# Side-chain swaps in a minibinder against a bacterial HTH araC/xylS-type domain-containing protein

Target sequence: MRCFDSGELKEYGIPNIEQIAEKLGVSKRYLSDTLKKETGKTSSEHLQRYLIDESKNILLNPAKTVSDVAYELGFEYPPYFSRLFKKKEGISPSGYRELYRMN

Starting binder sequence: MSAAEKARKLMEEAAKKGELDNDFVAKVLKEFIKEIRSSKLSPEEKVKNIIRLLLQMYNFVEKYEKANQ

All structures and changes in binding were computed, not measured.

Trial 1. I33L/K46N/V47H/Y58L replaced four binder residues: I33 lay against target Y30, K46 against E38, V47 against E38 and H46, and Y58 against P15, I20 and K23. With these swaps, predicted binding weakened sharply, and the starting design remained the running best. The binder could not be placed reliably, so no contacts were available to explain the loss.

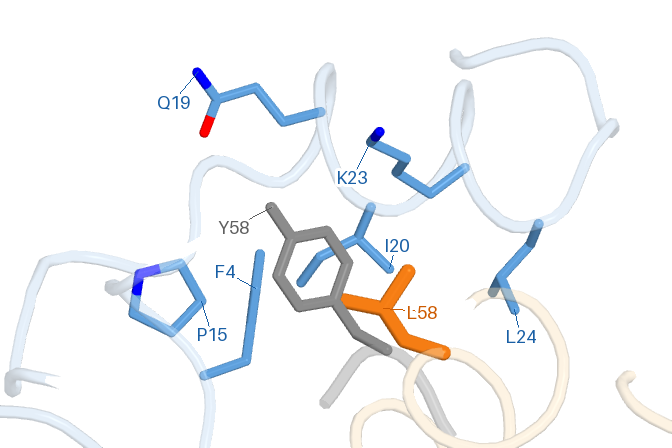
Binder Y58L near target P15, I20 and K23, with the old side chain gray, the new one orange and target residues blue. Throughout, dashed lines are the polar contacts of just the one model drawn; the description keeps to bonds found in a majority of the models.

Trial 2. Before L29F/R37Q/K48N/Y58H, binder L29 touched target L24 and V26, R37 formed a salt bridge with E38, K48 grazed Y50, and Y58 covered P15, I20 and K23. For this variant, predicted affinity fell. Q37 hydrogen-bonded to target E38 and N48 made no stable contact, while F29 kept only target V26 and H58 only I20. Reduced hydrophobic packing may have contributed.

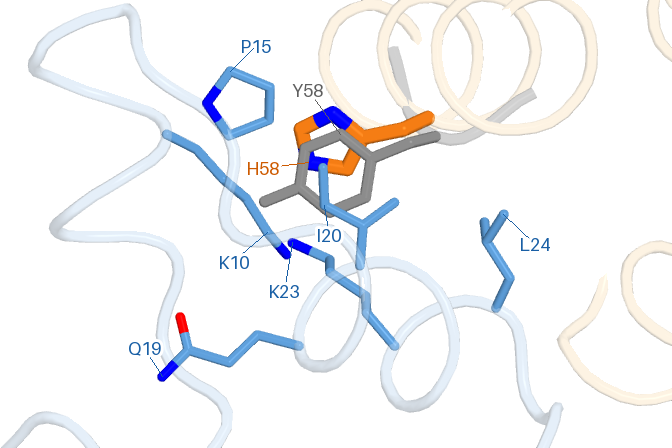
Binder Y58H near target P15, I20 and K23.

Trial 3. K30A shortened a binder lysine that rested on target Y30. The swap was expected to leave binding unchanged and was not kept. Alanine hardly reached the ring, suggesting that this contact contributed little.

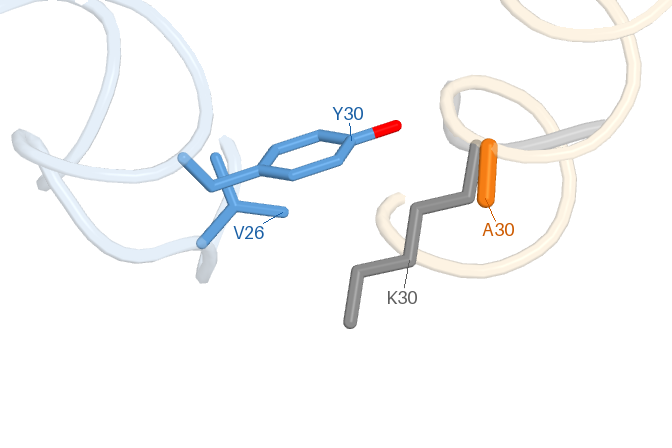
Binder K30A beside target V26 and Y30.

Trial 4. E62D altered a binder glutamate paired with target K23. With this swap, modelled binding held steady, and the starting design stayed. The shorter aspartate still formed the salt bridge, which fit the result.

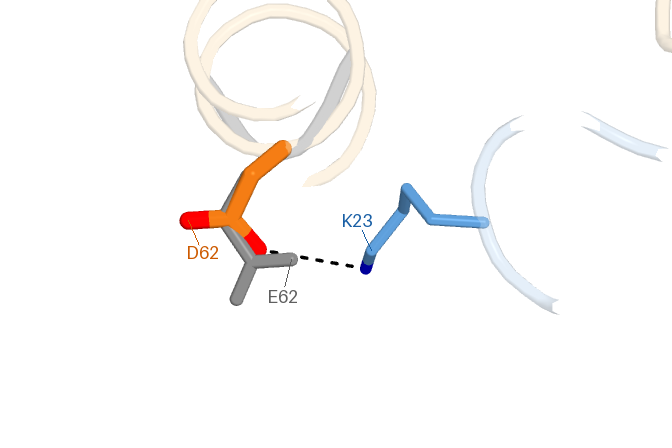
Binder E62D beside target K23.

Trial 5. A26S/L29F/R37M/P43F changed binder A26, which touched target G25; L29, on L24 and V26; R37, paired with E38; and P43, which grazed E38 and T39. Computed affinity for this variant fell steeply. S26 hydrogen-bonded to the target G25 backbone, F29 kept both partners, and F43 lay against target E38 and T39. However, binder M37, K46 and V47 all lost target E38, possibly outweighing those gains.

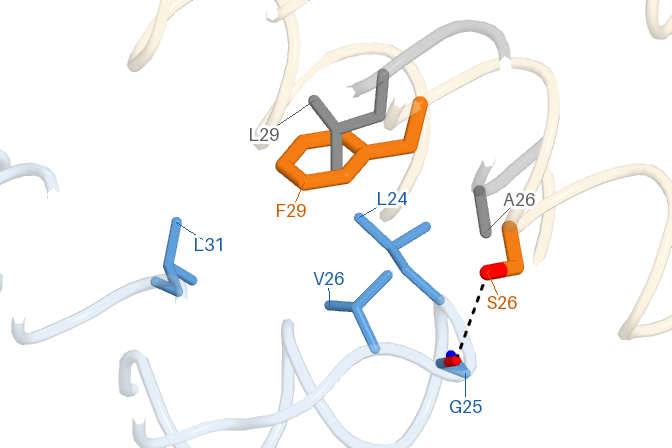
Binder L29F/A26S near target L24, G25 and V26.

Trial 6. N59V replaced an asparagine in binder helix 3 that had no lasting target contact. The swap was predicted to strengthen binding greatly, and the variant became the running best. Valine nestled against target E8 and Y12. A small nonpolar side chain here probably extended the buried surface toward the target's N-terminal region.

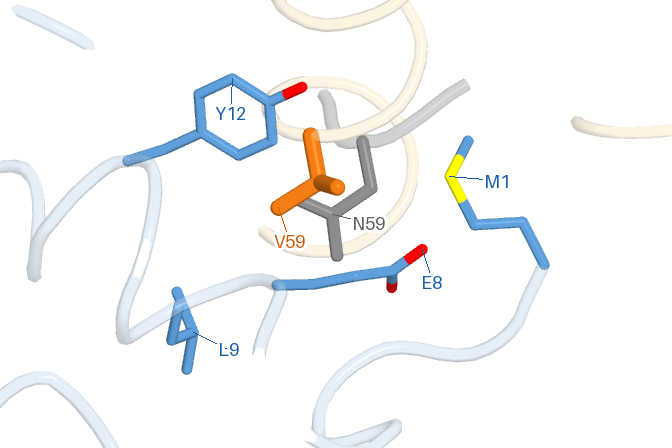
Binder N59V near target E8, L9 and Y12.

Trial 7. K66R exchanged a binder lysine lying against target Y12. With arginine, predicted binding held steady, and the swap was set aside. Both the charge and the contact persisted, so the two residues appeared interchangeable.

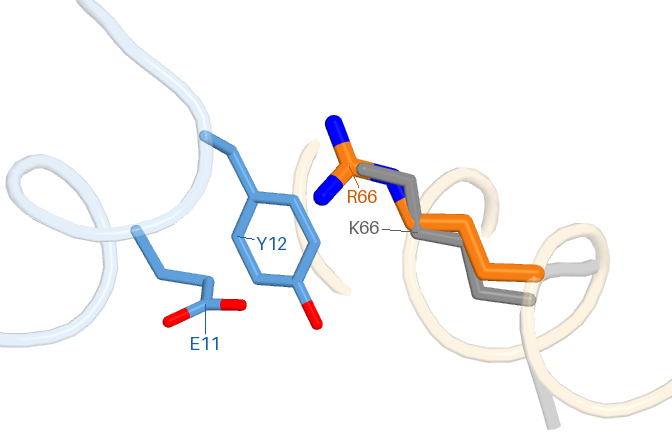
Binder K66R beside target E11 and Y12.

Trial 8. Before L20F/K48H/Q56N/V59N, binder loop residue L20 had no stable partner, K48 touched target Y50, Q56 grazed C3, and V59 met E8 and Y12. Predicted affinity fell relative to the running best. F20 stayed unengaged, H48 kept target Y50, and N56 reached F4. N59 held target E8 but lost Y12, and given trial 6, this reversion was the likeliest cause.

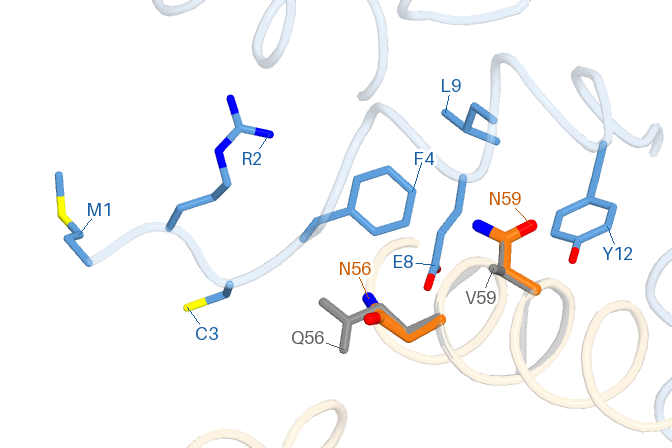
Binder V59N/Q56N near target C3, F4, E8 and Y12.

Trial 9. R37K/P43G/K48H/E62K changed binder R37 and E62, salt-bridged to target E38 and K23 respectively, along with P43, near target E38 and T39, and K48, on Y50. The set was expected to leave binding unchanged and was not adopted. Both bridges disappeared, although K62 still touched target Y12 and the like-charged K23, and G43 and H48 behaved as before. A new bridge from binder K66 to target E11 may have compensated.

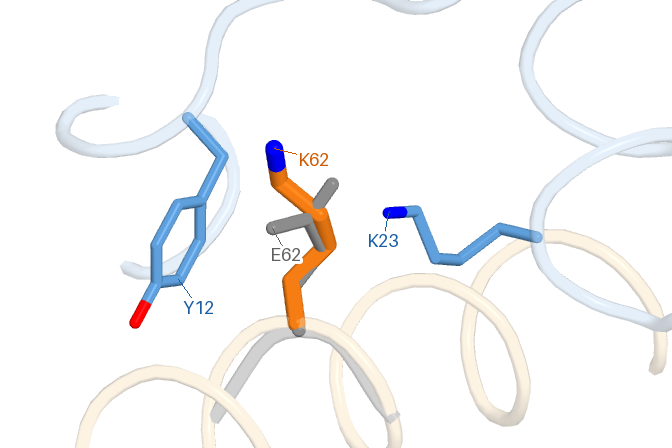
Binder E62K beside target Y12 and K23.

Trial 10. V47L/R52V altered binder V47, seated against target L35, E38 and H46, and R52, against Y50. With this pair, computed binding weakened greatly. V52 retained target Y50, but binder L47 and K46 lost E38, and binder I50 and I51 lost L35. New contacts with target T34 suggested that the binder had shifted, perhaps to accommodate the larger leucine.

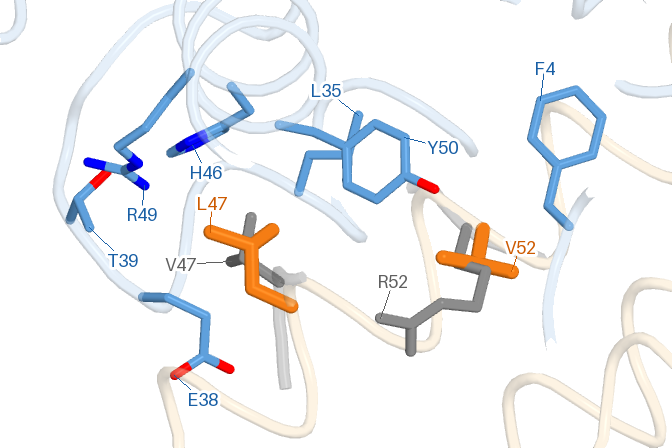
Binder V47L/R52V near target L35, E38, H46 and Y50.

Trial 11. Before A26L/R52Q/L54I/Q56R, binder A26 touched target G25, R52 touched Y50, L54 lay on I20 and L31, and Q56 grazed C3. For this variant, modelled affinity fell. L26 moved to target V26, Q52 kept Y50, I54 traded L31 for L24, and R56 gained a salt bridge with E8. Altered packing of the β-branched isoleucine was one possible cause, but no variant isolated it.

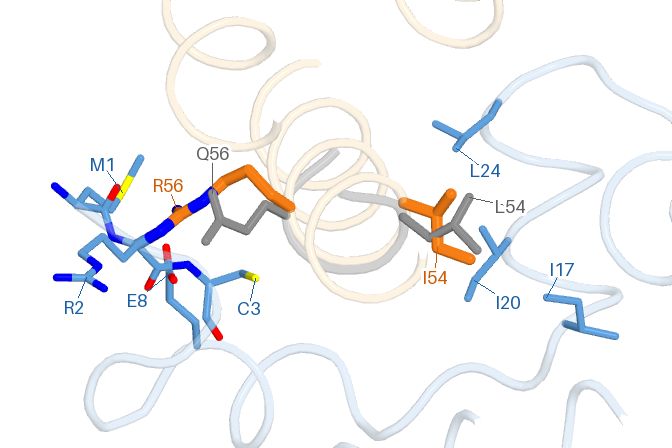
Binder L54I/Q56R near target C3, E8, I20 and L24.

Trial 12. E44L/K46M removed the charges of binder E44, which skimmed target T39, and K46, which rested on E38. The pair was predicted to weaken binding. L44 had no stable partner, and M46 scarcely reached target E38. Nonpolar side chains probably suited this polar edge less well.

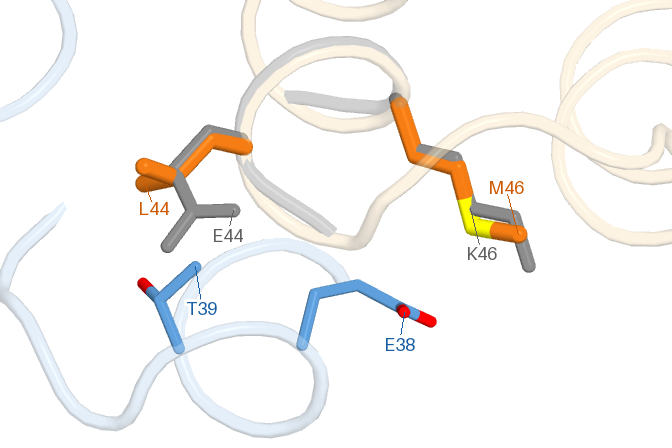
Binder K46M/E44L beside target E38 and T39.

Trial 13. N22K/K30R/V47A/K48H changed binder N22, which grazed target K23 and L24; K30, on Y30; V47, on L35, E38 and H46; and K48, on Y50. With these swaps, predicted binding improved, and all four were carried forward. K22 hydrogen-bonded to the target E22 backbone, R30 and H48 kept their tyrosine partners, and A47 touched only target H46. The new bond or reduced bulk at binder position 47 may have helped, though neither was tested alone.

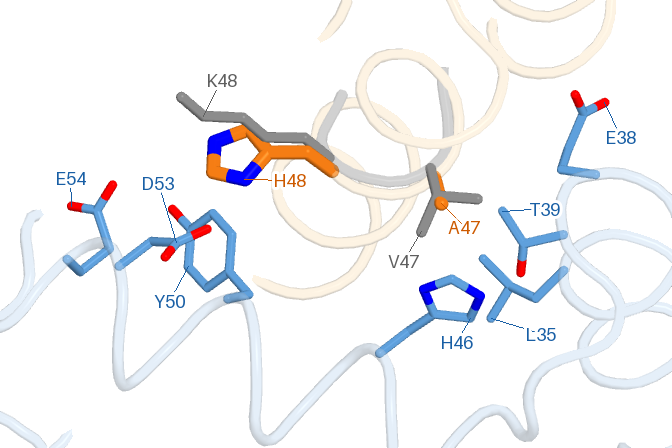
Binder V47A/K48H near target L35, E38, H46 and Y50.

Trial 14. Before I33L/H48E/R52K/K66R, binder I33 touched target Y30, H48 and R52 both touched Y50, and K66 touched Y12. Computed affinity fell far below that of the running best. Of the four new residues, only E48 lost its contact. Its negative charge may have been repelled by nearby target D53 and E54, although the other swaps could have contributed.

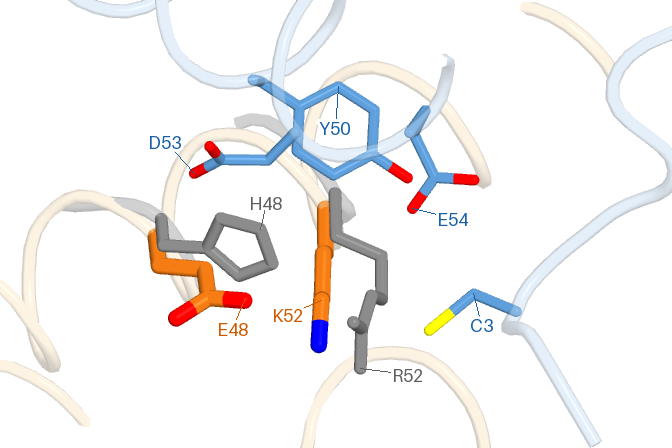
Binder R52K/H48E near target Y50, D53 and E54.

Trial 15. R30K/E62M changed binder R30, on target Y30, and E62, which touched target Y12 and paired with K23. The swaps were expected to leave binding unchanged and were not retained. Both residues kept their packing, and binder K66 gained a salt bridge with target E11. As in trial 9, the acid at binder position 62 appeared dispensable.

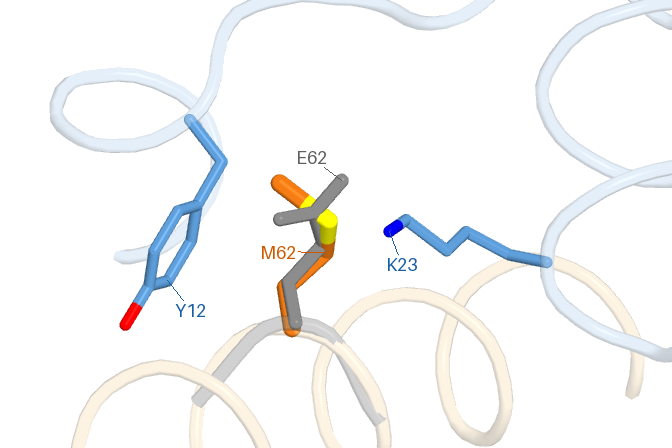
Binder E62M beside target Y12 and K23.

Trial 16. K66R was tried on the newer running best, where the binder lysine still lay against target Y12. With this swap, modelled binding again held steady, and lysine stayed. Arginine made the same contact and apparently added nothing.

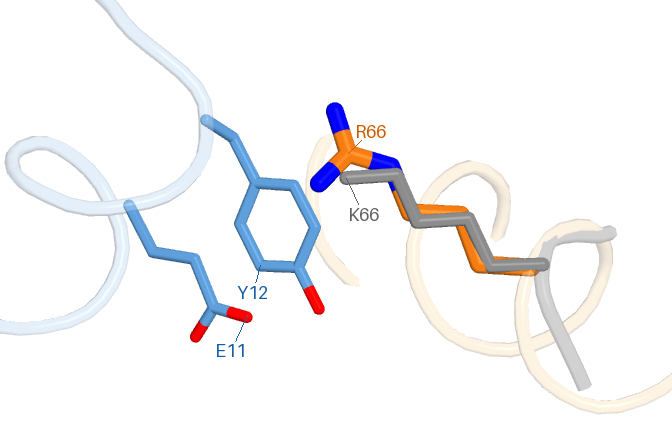
Binder K66R near target E11 and Y12.

Trial 17. H48M/L55Y replaced binder H48, on target Y50, and L55, which sat among target F4, P15, L47 and Y50. For this variant, predicted affinity fell sharply. M48 added target R49, while Y55 lost F4, reached L51 and hydrogen-bonded to the L73 backbone. Binder V59 lost target E8 and Y12, suggesting that the bulkier tyrosine displaced the helix from the patch gained in trial 6.

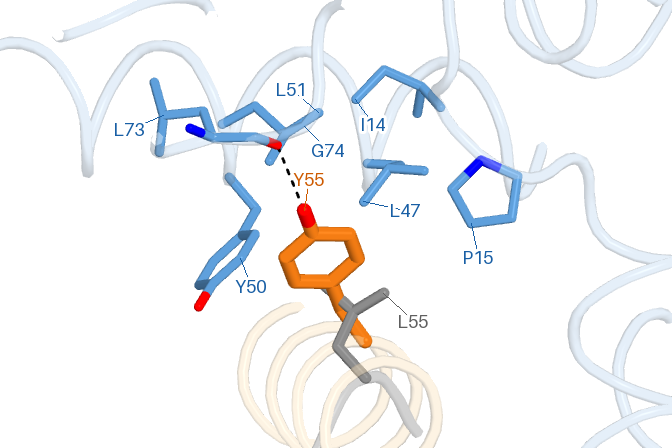
Binder L55Y among target P15, L47, Y50, L51 and L73.

Trial 18. I51T/K63D altered binder I51, which touched target L35, H46, L47 and Y50, and K63, salt-bridged to target E8. The pair was predicted to strengthen binding and was kept. T51 retained only target L47 and Y50, while D63 lay against target Y12 and hydrogen-bonded to it, despite the like-charged E11 nearby. Binder K66 also paired with target E11. These polar gains may have outweighed the lost packing, but the two swaps were not separated.

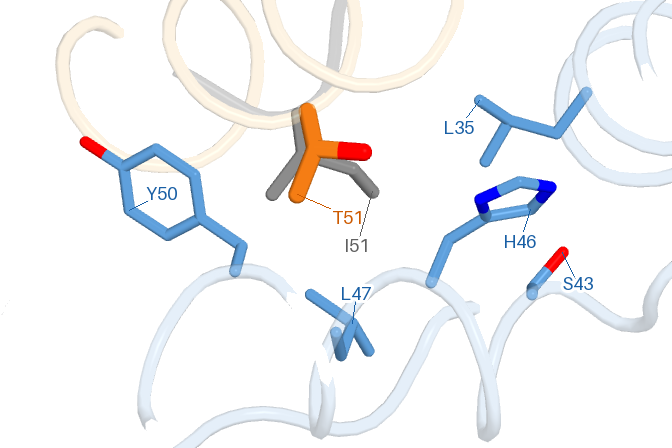
Binder I51T near target L35, H46, L47 and Y50.

The best design overall carried N22K/K30R/V47A/K48H/I51T/N59V/K63D. Its interface was modelled with confidence, and its predicted binding was far stronger than that of the starting design.

Final binder sequence: MSAAEKARKLMEEAAKKGELDKDFVAKVLREFIKEIRSSKLSPEEKAHNITRLLLQMYVFVEDYEKANQ

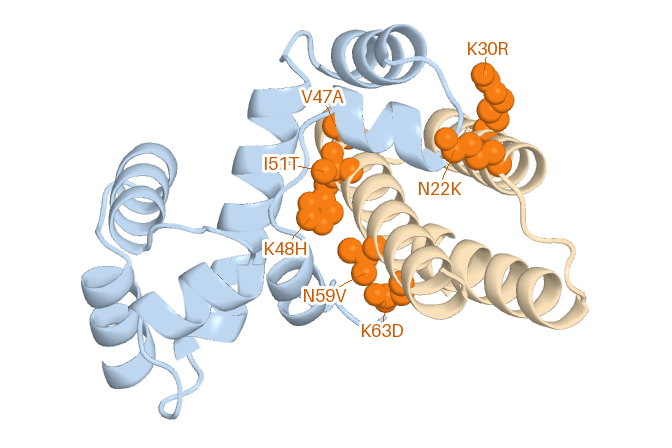
The final complex, with the target pale blue, the binder pale orange and side chains that differ from the start as orange spheres.

The predictions favored a largely hydrophobic face on binder helix 3: I50 on target L35, L54 on I20 and L31, L55 among F4, P15, L47 and Y50, and aromatic Y58 across P15, I20 and K23. Binder helix 2 added L29 on target L24 and V26, and I33 on Y30. The only gain traced to a single swap came from a small nonpolar residue at binder position 59, which touched target E8 and L9 in the final model.

Evidence from combined swaps was less certain. It favored binder K22 and D63 as hydrogen-bonding partners for target E22 and Y12, binder K46 beside target E38, a small residue at position 47, and binder R52 against target Y50. Binder positions 30, 62 and 66 tolerated the alternatives tried, and position 51 accepted threonine. The binder changes to avoid, each seen only alongside others in variants with weaker predicted binding, were added bulk at 29, 47 or 55, an acid at 48, nonpolar residues at 44 and 46, and smaller replacements for Y58.